User: Which surface of the DUF4325 domain-containing protein does this nanobody cover?

Target: METKKQHLIVKNIIDSDLAVSSDDGKKVYQAIVEALRRENIVELDFQGITIVITAFLNMAIGKLYQDFKGDFLNLHLKLVNVDDKDKALFKMVATYAKEYFANQEAFEQAVEEIL

Starting nanobody: EVQLVESGGGLVQPGGSLRLSCAASGRTFSIVAMAWFRQAPGQEREFVAGIFLFSERELYADSVRGRFTNSRDNSKNTLYLQMNSLRAEDTAVYYCAAVTFGGGGGLGPNNLKLYWGQGTLVTVSS

The two are predicted to dock like this:
């Protein structure tokens, strides 16, 4: 089968310029997962998005590390039109999610011991 | 650093309901889990409910299971605690807590740090 490039526009998926809720993050997550399971290369486009916060990114991007390895995502998921002011937040969310899901049982056990 | 601000406490009759809110600010991307604790007069602070932010797995103390529910999912980095079927023994100061990465300078599970809010008073009384 041919590898296809799929262009996903966040604003159209969530029907808003505001990427601020975990529910909207899950919609984006589900669209990305569906495309990646079909072995498509995904271009995720943030055109028209004016605000992005952690609650959205944890679910839209961070949760992908539950299902896919970082090397796979680096090759198959491209983020475009991310505002320069938000790039650091995207990097930090991805970094923490990758670490969390690589060691999830240990993290959750350690948290439960603190709580 | 993260900052936590609770709200929603108050006076309610037995059998009533309240919804507590905890707004997180600062370096919220570093949060692994959020939780509610409570402290009644003369008692130690005790765990009530929690949620892991990436997996969304939830934890509840046996005393509140079925009556209290964590929720998220609005336009802010906010954790809610919906408290139903309230009892006199639920009277306490309720604290929001956040467990974060990087407490010891690294990202591993041995480097977690706990932050506390200032608390909100819940009184269940006739």
């Amino acid at each position: 089968m041919e590898t296809k490039k799929q262009h996903l526009i966040v604003k159209n998926i969530i029907d808003s310029d505001l990427a601020v809720s975990s529910d909207d993050g899950k919609k984006v997550y589900q669209a990305i997962v569906e495309a990646l399971r079909r072995e498509n290369i995904v271009e995720l486009d943030f055109q028209g998005i004016t605000i992005v916060i952690t609650a959205f990114l944890n679910m839209a991007i961070g949760k992908l590390y539950q299902d896919f390895k970082g090397d796979f995502l680096n090759l198959h998921l491209k983020l475009v039109n991310v505002d320069d002011k938000d790039k650091a937040l995207f990097k930090m969310v991805a970094t923490y999610a990758k670490e969390y899901f690589a060691n999830q049982e240990a993290f959750e056990q350690a948290v439960e011991e603190i709580l | 650093e993260v900052q936590l601000v609770e709200s929603g406490g108050g006076l309610v009759q037995p059998g009533g309901s309240l919804r507590l809110s905890c707004a997180a600010s600062g370096r919220t991307f570093s949060i692994v889990a959020m939780a509610w604790f409570r402290q009644a007069p003369g008692q130690e602070r005790e765990f009530v409910a929690g949620i892991f932010l990436f997996s969304e797995r939830e934890l509840y103390a046996d005393s509140v299971r079925g009556r209290f529910t964590n929720s998220r999912d609005n336009s802010k980095n906010t954790l809610y605690l919906q408290m139903n079927s309230l009892r006199a023994e639920d009277t306490a100061v309720y604290y929001c807590a956040a467990v974060t990465f990087g407490g010891g300078g690294g990202l591993g599970p041995n480097n977690l740090k706990l932050y506390w809010g200032q608390g909100t008073l819940v009184t269940v009384s006739s």

Advisor: It covers a mostly helical surface, where aromatic and aliphatic side chains lie among polar and charged ones. All structures and binding effects here are predictions from modelled interfaces, not measurements. Numbering is sequential along each chain, rather than by an antibody scheme.

User: What does p.Pro109Leu do in the binder's CDR3?

Advisor: The proline rests against target Ala106 and Phe107. With leucine, predicted binding is reduced, so the starting design stays. Leucine keeps both partners, suggesting that proline's backbone rigidity matters.

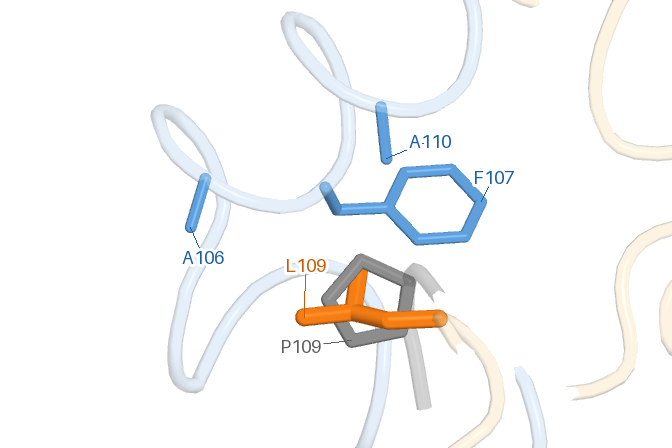
The p.Pro109Leu site, old side chain gray and new orange, with target Ala106, Phe107 and Ala110 in blue. Each close-up shows one of several predicted models, with close polar atoms joined by dashes; some don't hold up in repeat predictions, and the text doesn't count them.

User: And p.Phe54Tyr with p.Phe101Thr?

Advisor: CDR2's Phe54 contacts target Asn58, Tyr96, Ala97, Tyr100 and Phe101; CDR3's Phe101 contacts target Tyr96, Glu99, Tyr100 and Phe107. Predicted binding is improved, making this the best design so far. The tyrosine trades target Tyr96 and Ala97 for Gly62 and Lys63, while the threonine retains target Tyr96 and Phe107. The tyrosine may suit polar neighbours and the threonine may ease crowding, but this variant cannot separate them.

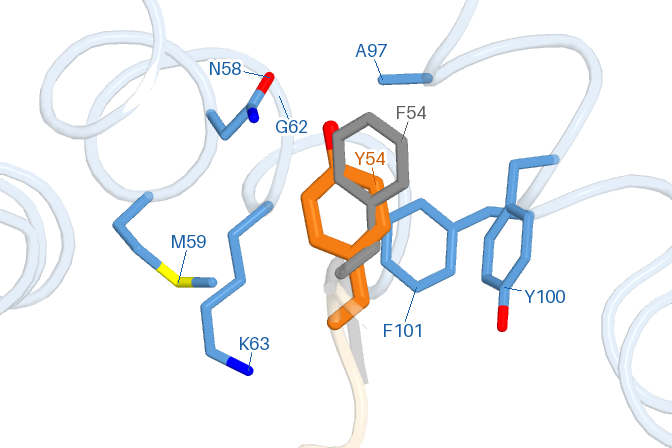
The p.Phe54Tyr site among target Asn58, Gly62, Lys63, Tyr100 and Phe101.

User: What about adding p.Phe29Trp?

Advisor: This CDR1 phenylalanine now touches target Met92 and Tyr96. The substitution improves predicted binding and joins the previous pair in the best design so far. Tryptophan also reaches target Leu89, probably filling this hydrophobic patch more fully.

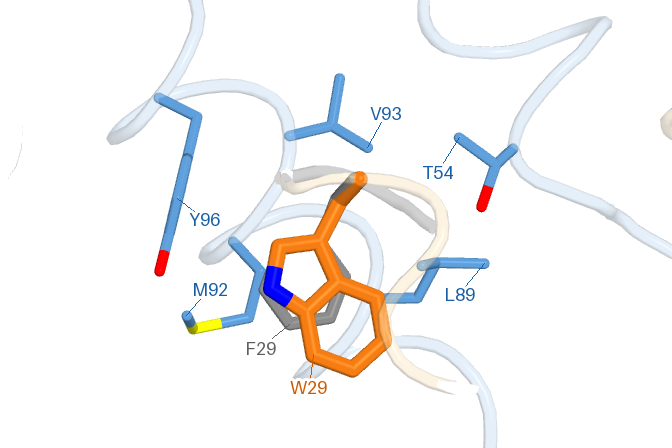
The p.Phe29Trp site beside target Leu89, Met92 and Tyr96.

User: How does p.Phe52Met with p.Leu112Glu compare with that design?

Advisor: CDR2's Phe52 lies against target Glu108, Val111 and Glu112, and CDR3's Leu112 against target Phe107, Ala110 and Val111. Predicted binding is greatly reduced. Methionine loses target Glu108, and the new glutamate exchanges leucine's partners for target Ile114. Charge on a hydrophobic patch is a plausible cost, though losing the ring may contribute.

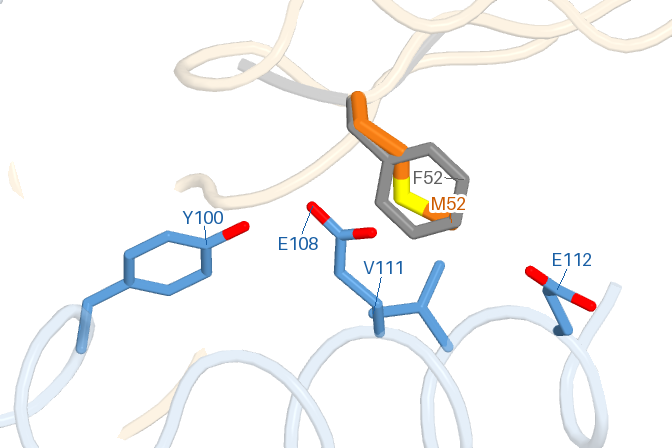
The p.Phe52Met site with target Glu108, Val111 and Glu112.

User: What happens with p.Trp29Tyr?

Advisor: The tryptophan spans target Leu89, Met92 and Tyr96. Replacing it sharply reduces predicted binding. Tyrosine only grazes the target, and binder Arg27 and Thr28 lose their hydrogen bonds to it. A smaller, more polar ring seems a poor fit here.

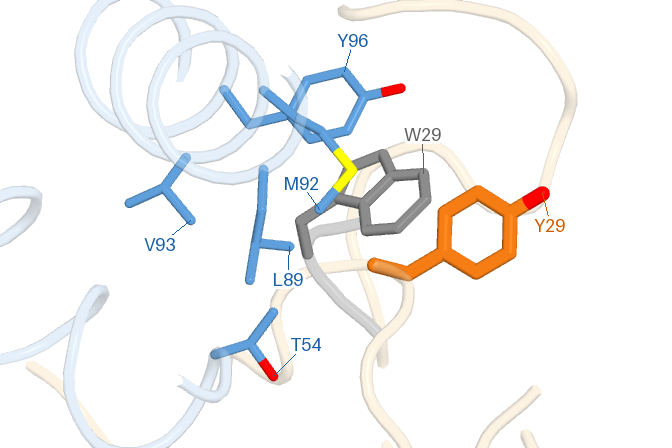
The p.Trp29Tyr site near target Thr54, Leu89, Met92 and Tyr96.

User: And p.Gly108His in CDR3?

Advisor: The glycine brushes target Glu99 and Phe107. Predicted binding is strongly reduced. Histidine makes only faint contact with target Phe107, which binder Val32 loses. The loop may need glycine's backbone freedom.

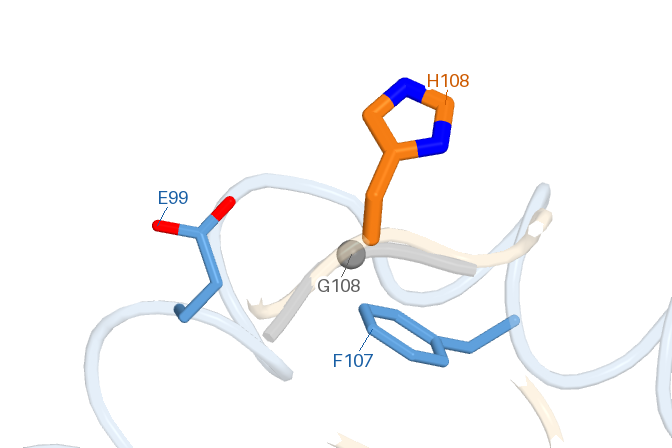
The p.Gly108His site with target Glu99 and Phe107.

User: What about p.Tyr54Trp with p.Ser55Phe?

Advisor: In the best design so far, the tyrosine hydrogen-bonds to target Asn58 and the serine to target Glu108. Predicted binding is greatly reduced, and no reliable pose emerges. Adjacent bulky rings might crowd CDR2, but there are no dependable contacts to explain the result.

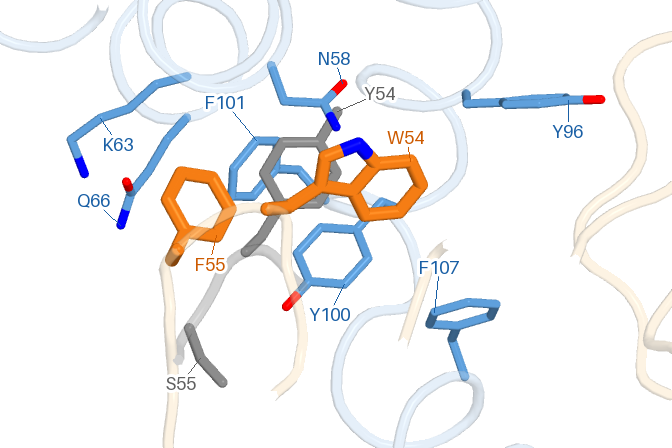
The p.Tyr54Trp and p.Ser55Phe sites with target Asn58, Lys63, Tyr100 and Phe101.

User: How does p.Pro109Met fare?

Advisor: The proline now meets target Asn103, Ala106 and Phe107. This variant shows much reduced predicted binding. Methionine loses target Asn103, and some CDR1 contacts disappear. Like leucine, it probably cannot hold the loop as proline does.

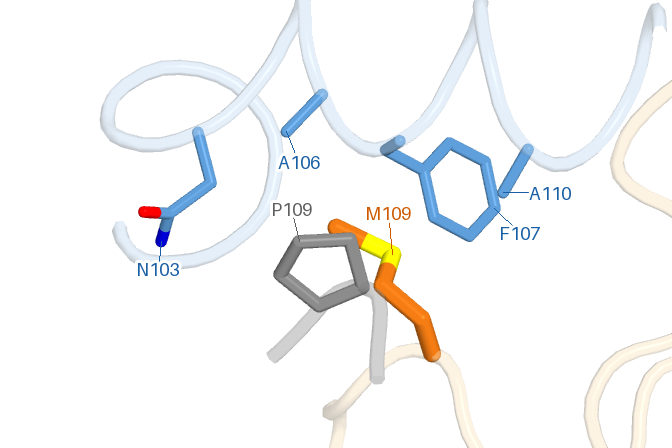
The p.Pro109Met site beside target Asn103, Ala106 and Phe107.

User: And p.Glu56Tyr with p.Leu114Met?

Advisor: CDR2's Glu56 forms a salt bridge with target Lys26, while CDR3's Leu114 skims target Ile114 and Leu115. Together, the substitutions reduce predicted binding. Tyrosine lies against target Met59 and hydrogen-bonds to its backbone; the new methionine stays peripheral. Those contacts may not repay the lost salt bridge.

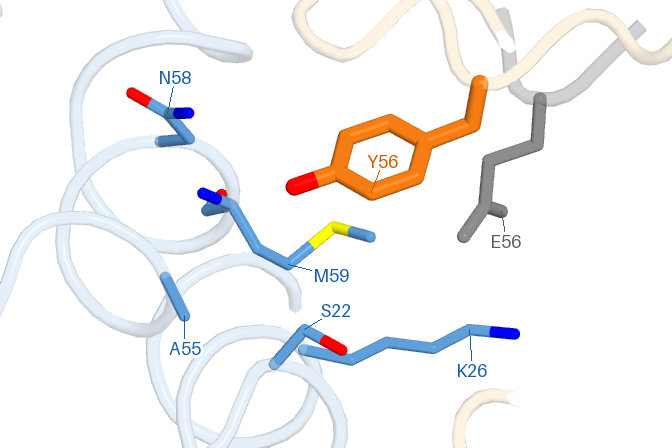
The p.Glu56Tyr site with target Lys26 and Met59.

User: What does p.Arg27Ile do?

Advisor: This CDR1 arginine hydrogen-bonds to target Tyr96. With isoleucine, predicted binding is sharply reduced. That bond disappears, binder Thr28 loses target Thr54, and binder Trp29 loses target Leu89. Arginine may help position the whole loop.

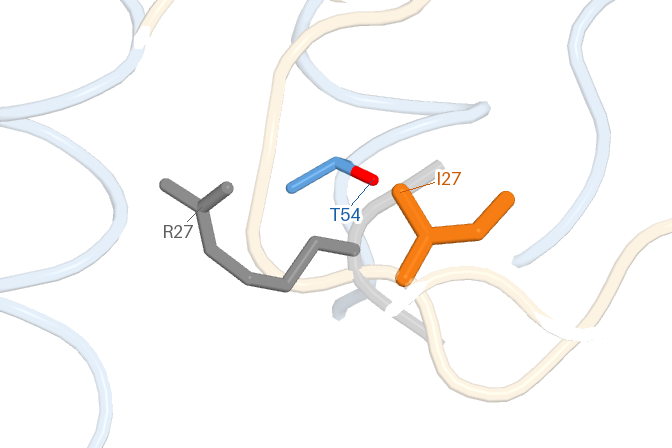
The p.Arg27Ile site near target Thr54, with the old binder laid onto the new pose.

User: And p.Leu107Phe?

Advisor: This CDR3 leucine sits against target Tyr96 and Glu99. Predicted binding is reduced. The ring keeps both and adds target Phe107, but binder Pro109 loses target Asn103. Extra bulk may nudge the loop out of place.

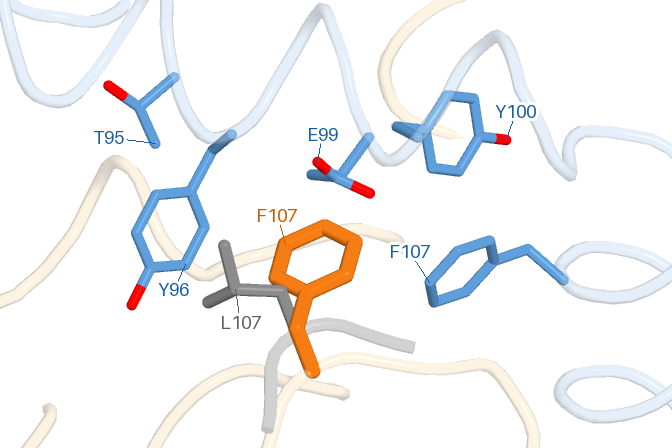
The p.Leu107Phe site among target Tyr96, Glu99 and Phe107.

User: What about p.Val32Lys in CDR1?

Advisor: The valine nestles against target Tyr100 and Phe107. Lysine greatly reduces predicted binding. It touches target Tyr96 and Tyr100, while binder Ala33, Val99 and Thr101 lose contacts. A long, charged chain probably disrupts this aromatic patch.

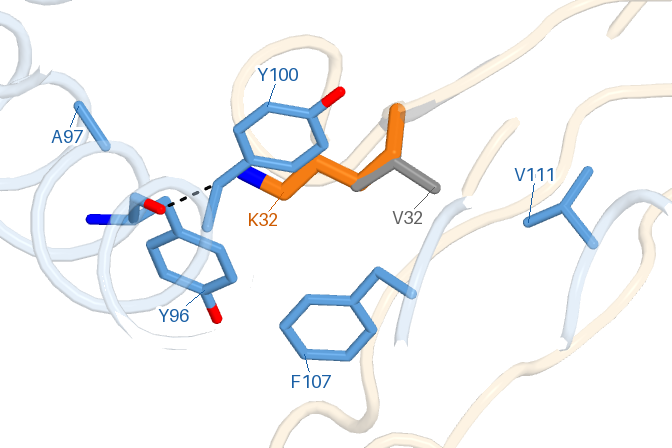
The p.Val32Lys site with target Tyr96, Tyr100 and Phe107.

User: How about p.Tyr54Phe with p.Leu107Lys?

Advisor: The tyrosine's contacts include target Gly62, Lys63 and the bond to Asn58; the leucine meets target Tyr96 and Glu99. For this pair, predicted binding is reduced. Phenylalanine gains target Ala97 but loses Gly62, Lys63 and the hydrogen bond, while lysine adds target Thr95. The missing hydroxyl could be responsible, as could the lysine.

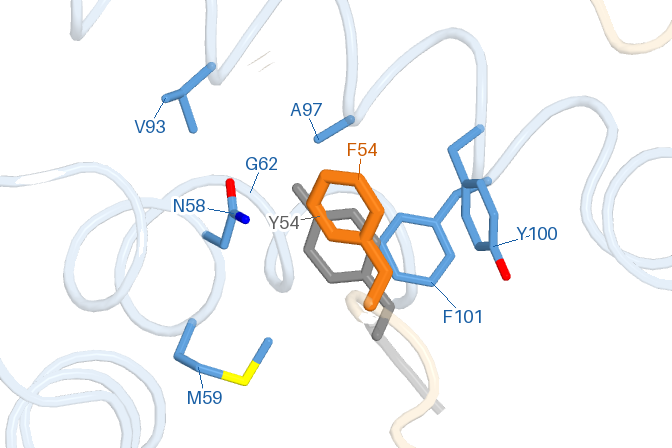
The p.Tyr54Phe site among target Asn58, Ala97, Tyr100 and Phe101.

User: And p.Phe52Trp with p.Leu114Tyr?

Advisor: The phenylalanine covers target Glu108, Val111 and Glu112, and the leucine lightly touches target Ile114 and Leu115. Predicted binding is strongly reduced. Yet tryptophan adds hydrogen bonds to target Glu108, and tyrosine bonds to the backbone of target Ile114. Binder Ala35 loses target Leu115, but the contacts do not explain so large a drop.

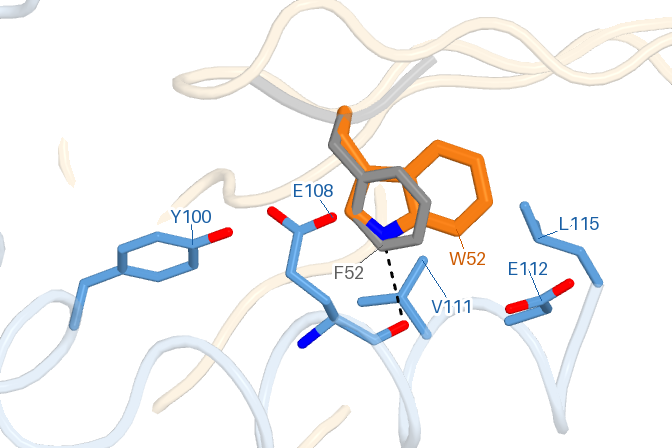
The p.Phe52Trp site beside target Glu108, Val111, Glu112 and Leu115.

User: What happens with p.Tyr54Asn and p.Gly108Tyr?

Advisor: Binder Tyr54 touches target Asn58, Gly62, Lys63, Tyr100 and Phe101, while the glycine grazes target Glu99 and Phe107. Here predicted binding is greatly reduced. The pose shifts, asparagine retains only target Tyr100, and the new tyrosine hardly engages. Losing the CDR2 ring and constraining CDR3 may both contribute.

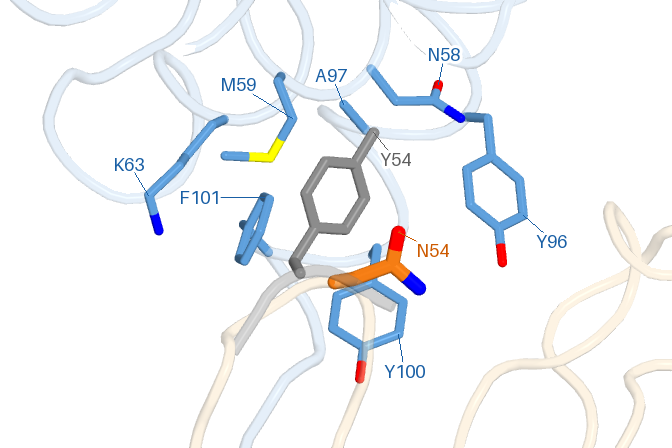
The p.Tyr54Asn site with target Asn58, Lys63, Tyr100 and Phe101.

User: What does p.Thr101Phe do?

Advisor: The threonine contacts target Tyr96 and Phe107. Restoring phenylalanine sharply reduces predicted binding. The ring regains target Glu99 and Tyr100, but binder Thr28, Val32 and Ala33 lose packing. This isolates a benefit of threonine in the best design so far, probably from leaving CDR1 room to settle.

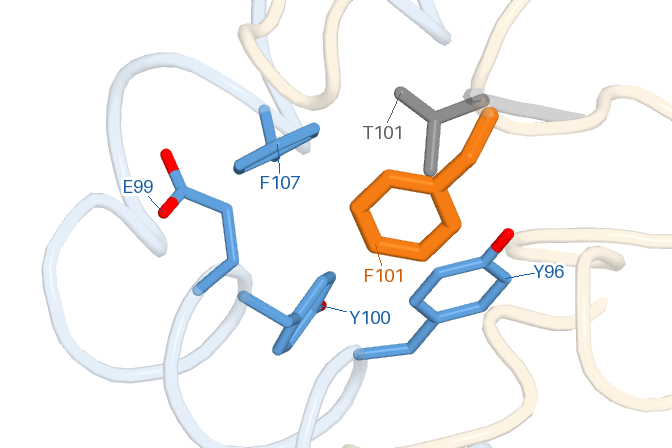
The p.Thr101Phe site among target Tyr96, Glu99, Tyr100 and Phe107.

User: And p.Gly102Ile with p.Gly108Tyr?

Advisor: In CDR3, Gly102 brushes target Tyr96, and binder Gly108 brushes target Glu99 and Phe107. Predicted binding is much reduced. Neither new side chain holds a stable target contact, and binder Ala33, Ala35 and Tyr54 lose some packing. The glycines probably serve the loop's shape.

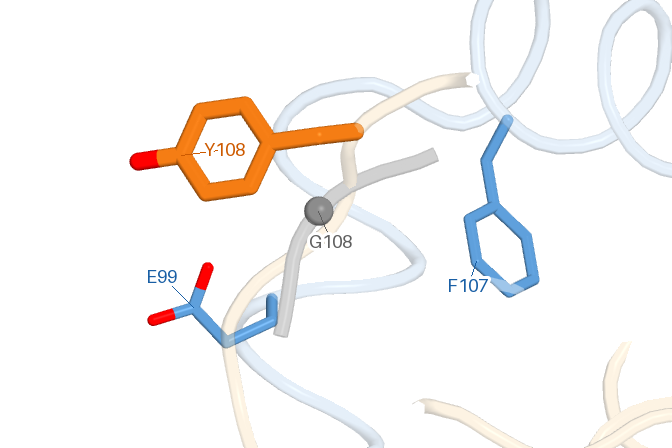
The p.Gly108Tyr site near target Glu99 and Phe107.

User: Which design is best overall, and what does this target want from a binder?

Advisor: The best carries p.Phe29Trp, p.Phe54Tyr and p.Phe101Thr. Its predicted binding is greatly improved over the start, with a confidently modelled interface.

Final nanobody: EVQLVESGGGLVQPGGSLRLSCAASGRTWSIVAMAWFRQAPGQEREFVAGIFLYSERELYADSVRGRFTNSRDNSKNTLYLQMNSLRAEDTAVYYCAAVTTGGGGGLGPNNLKLYWGQGTLVTVSS

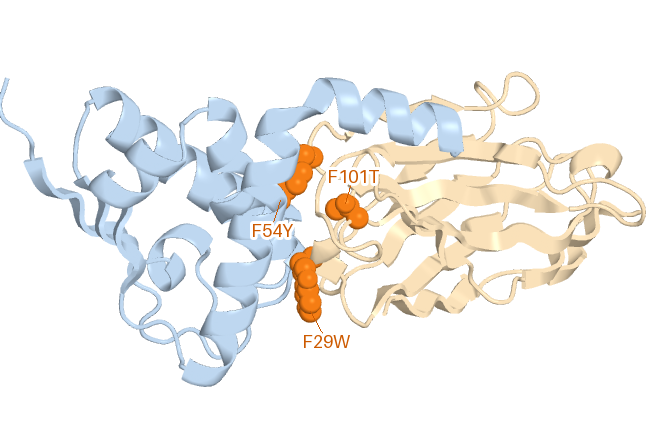
The final complex, target pale blue and binder pale orange, with the substituted side chains as orange spheres.

The predictions favor a large hydrophobic ring at binder position 29, covering target Leu89, Met92 and Tyr96, and tyrosine at binder position 54, meeting target Tyr100 and Phe101 while bonding to Asn58. Around target Phe107 they favor uncharged, nonaromatic side chains: binder Val32, Thr101, Pro109 and Leu112. Binder Phe52 covers target Val111.

The favored design also keeps its polar links: binder Arg27 to target Tyr96, binder Thr28 to target Thr54, binder Glu56 to target Lys26, and binder Ser55 and Arg57 to target Glu108. The predictions argue against placing charge on hydrophobic patches, replacing the proline or tested glycines of CDR3, and adding bulk that gains local contacts at the expense of neighbouring ones.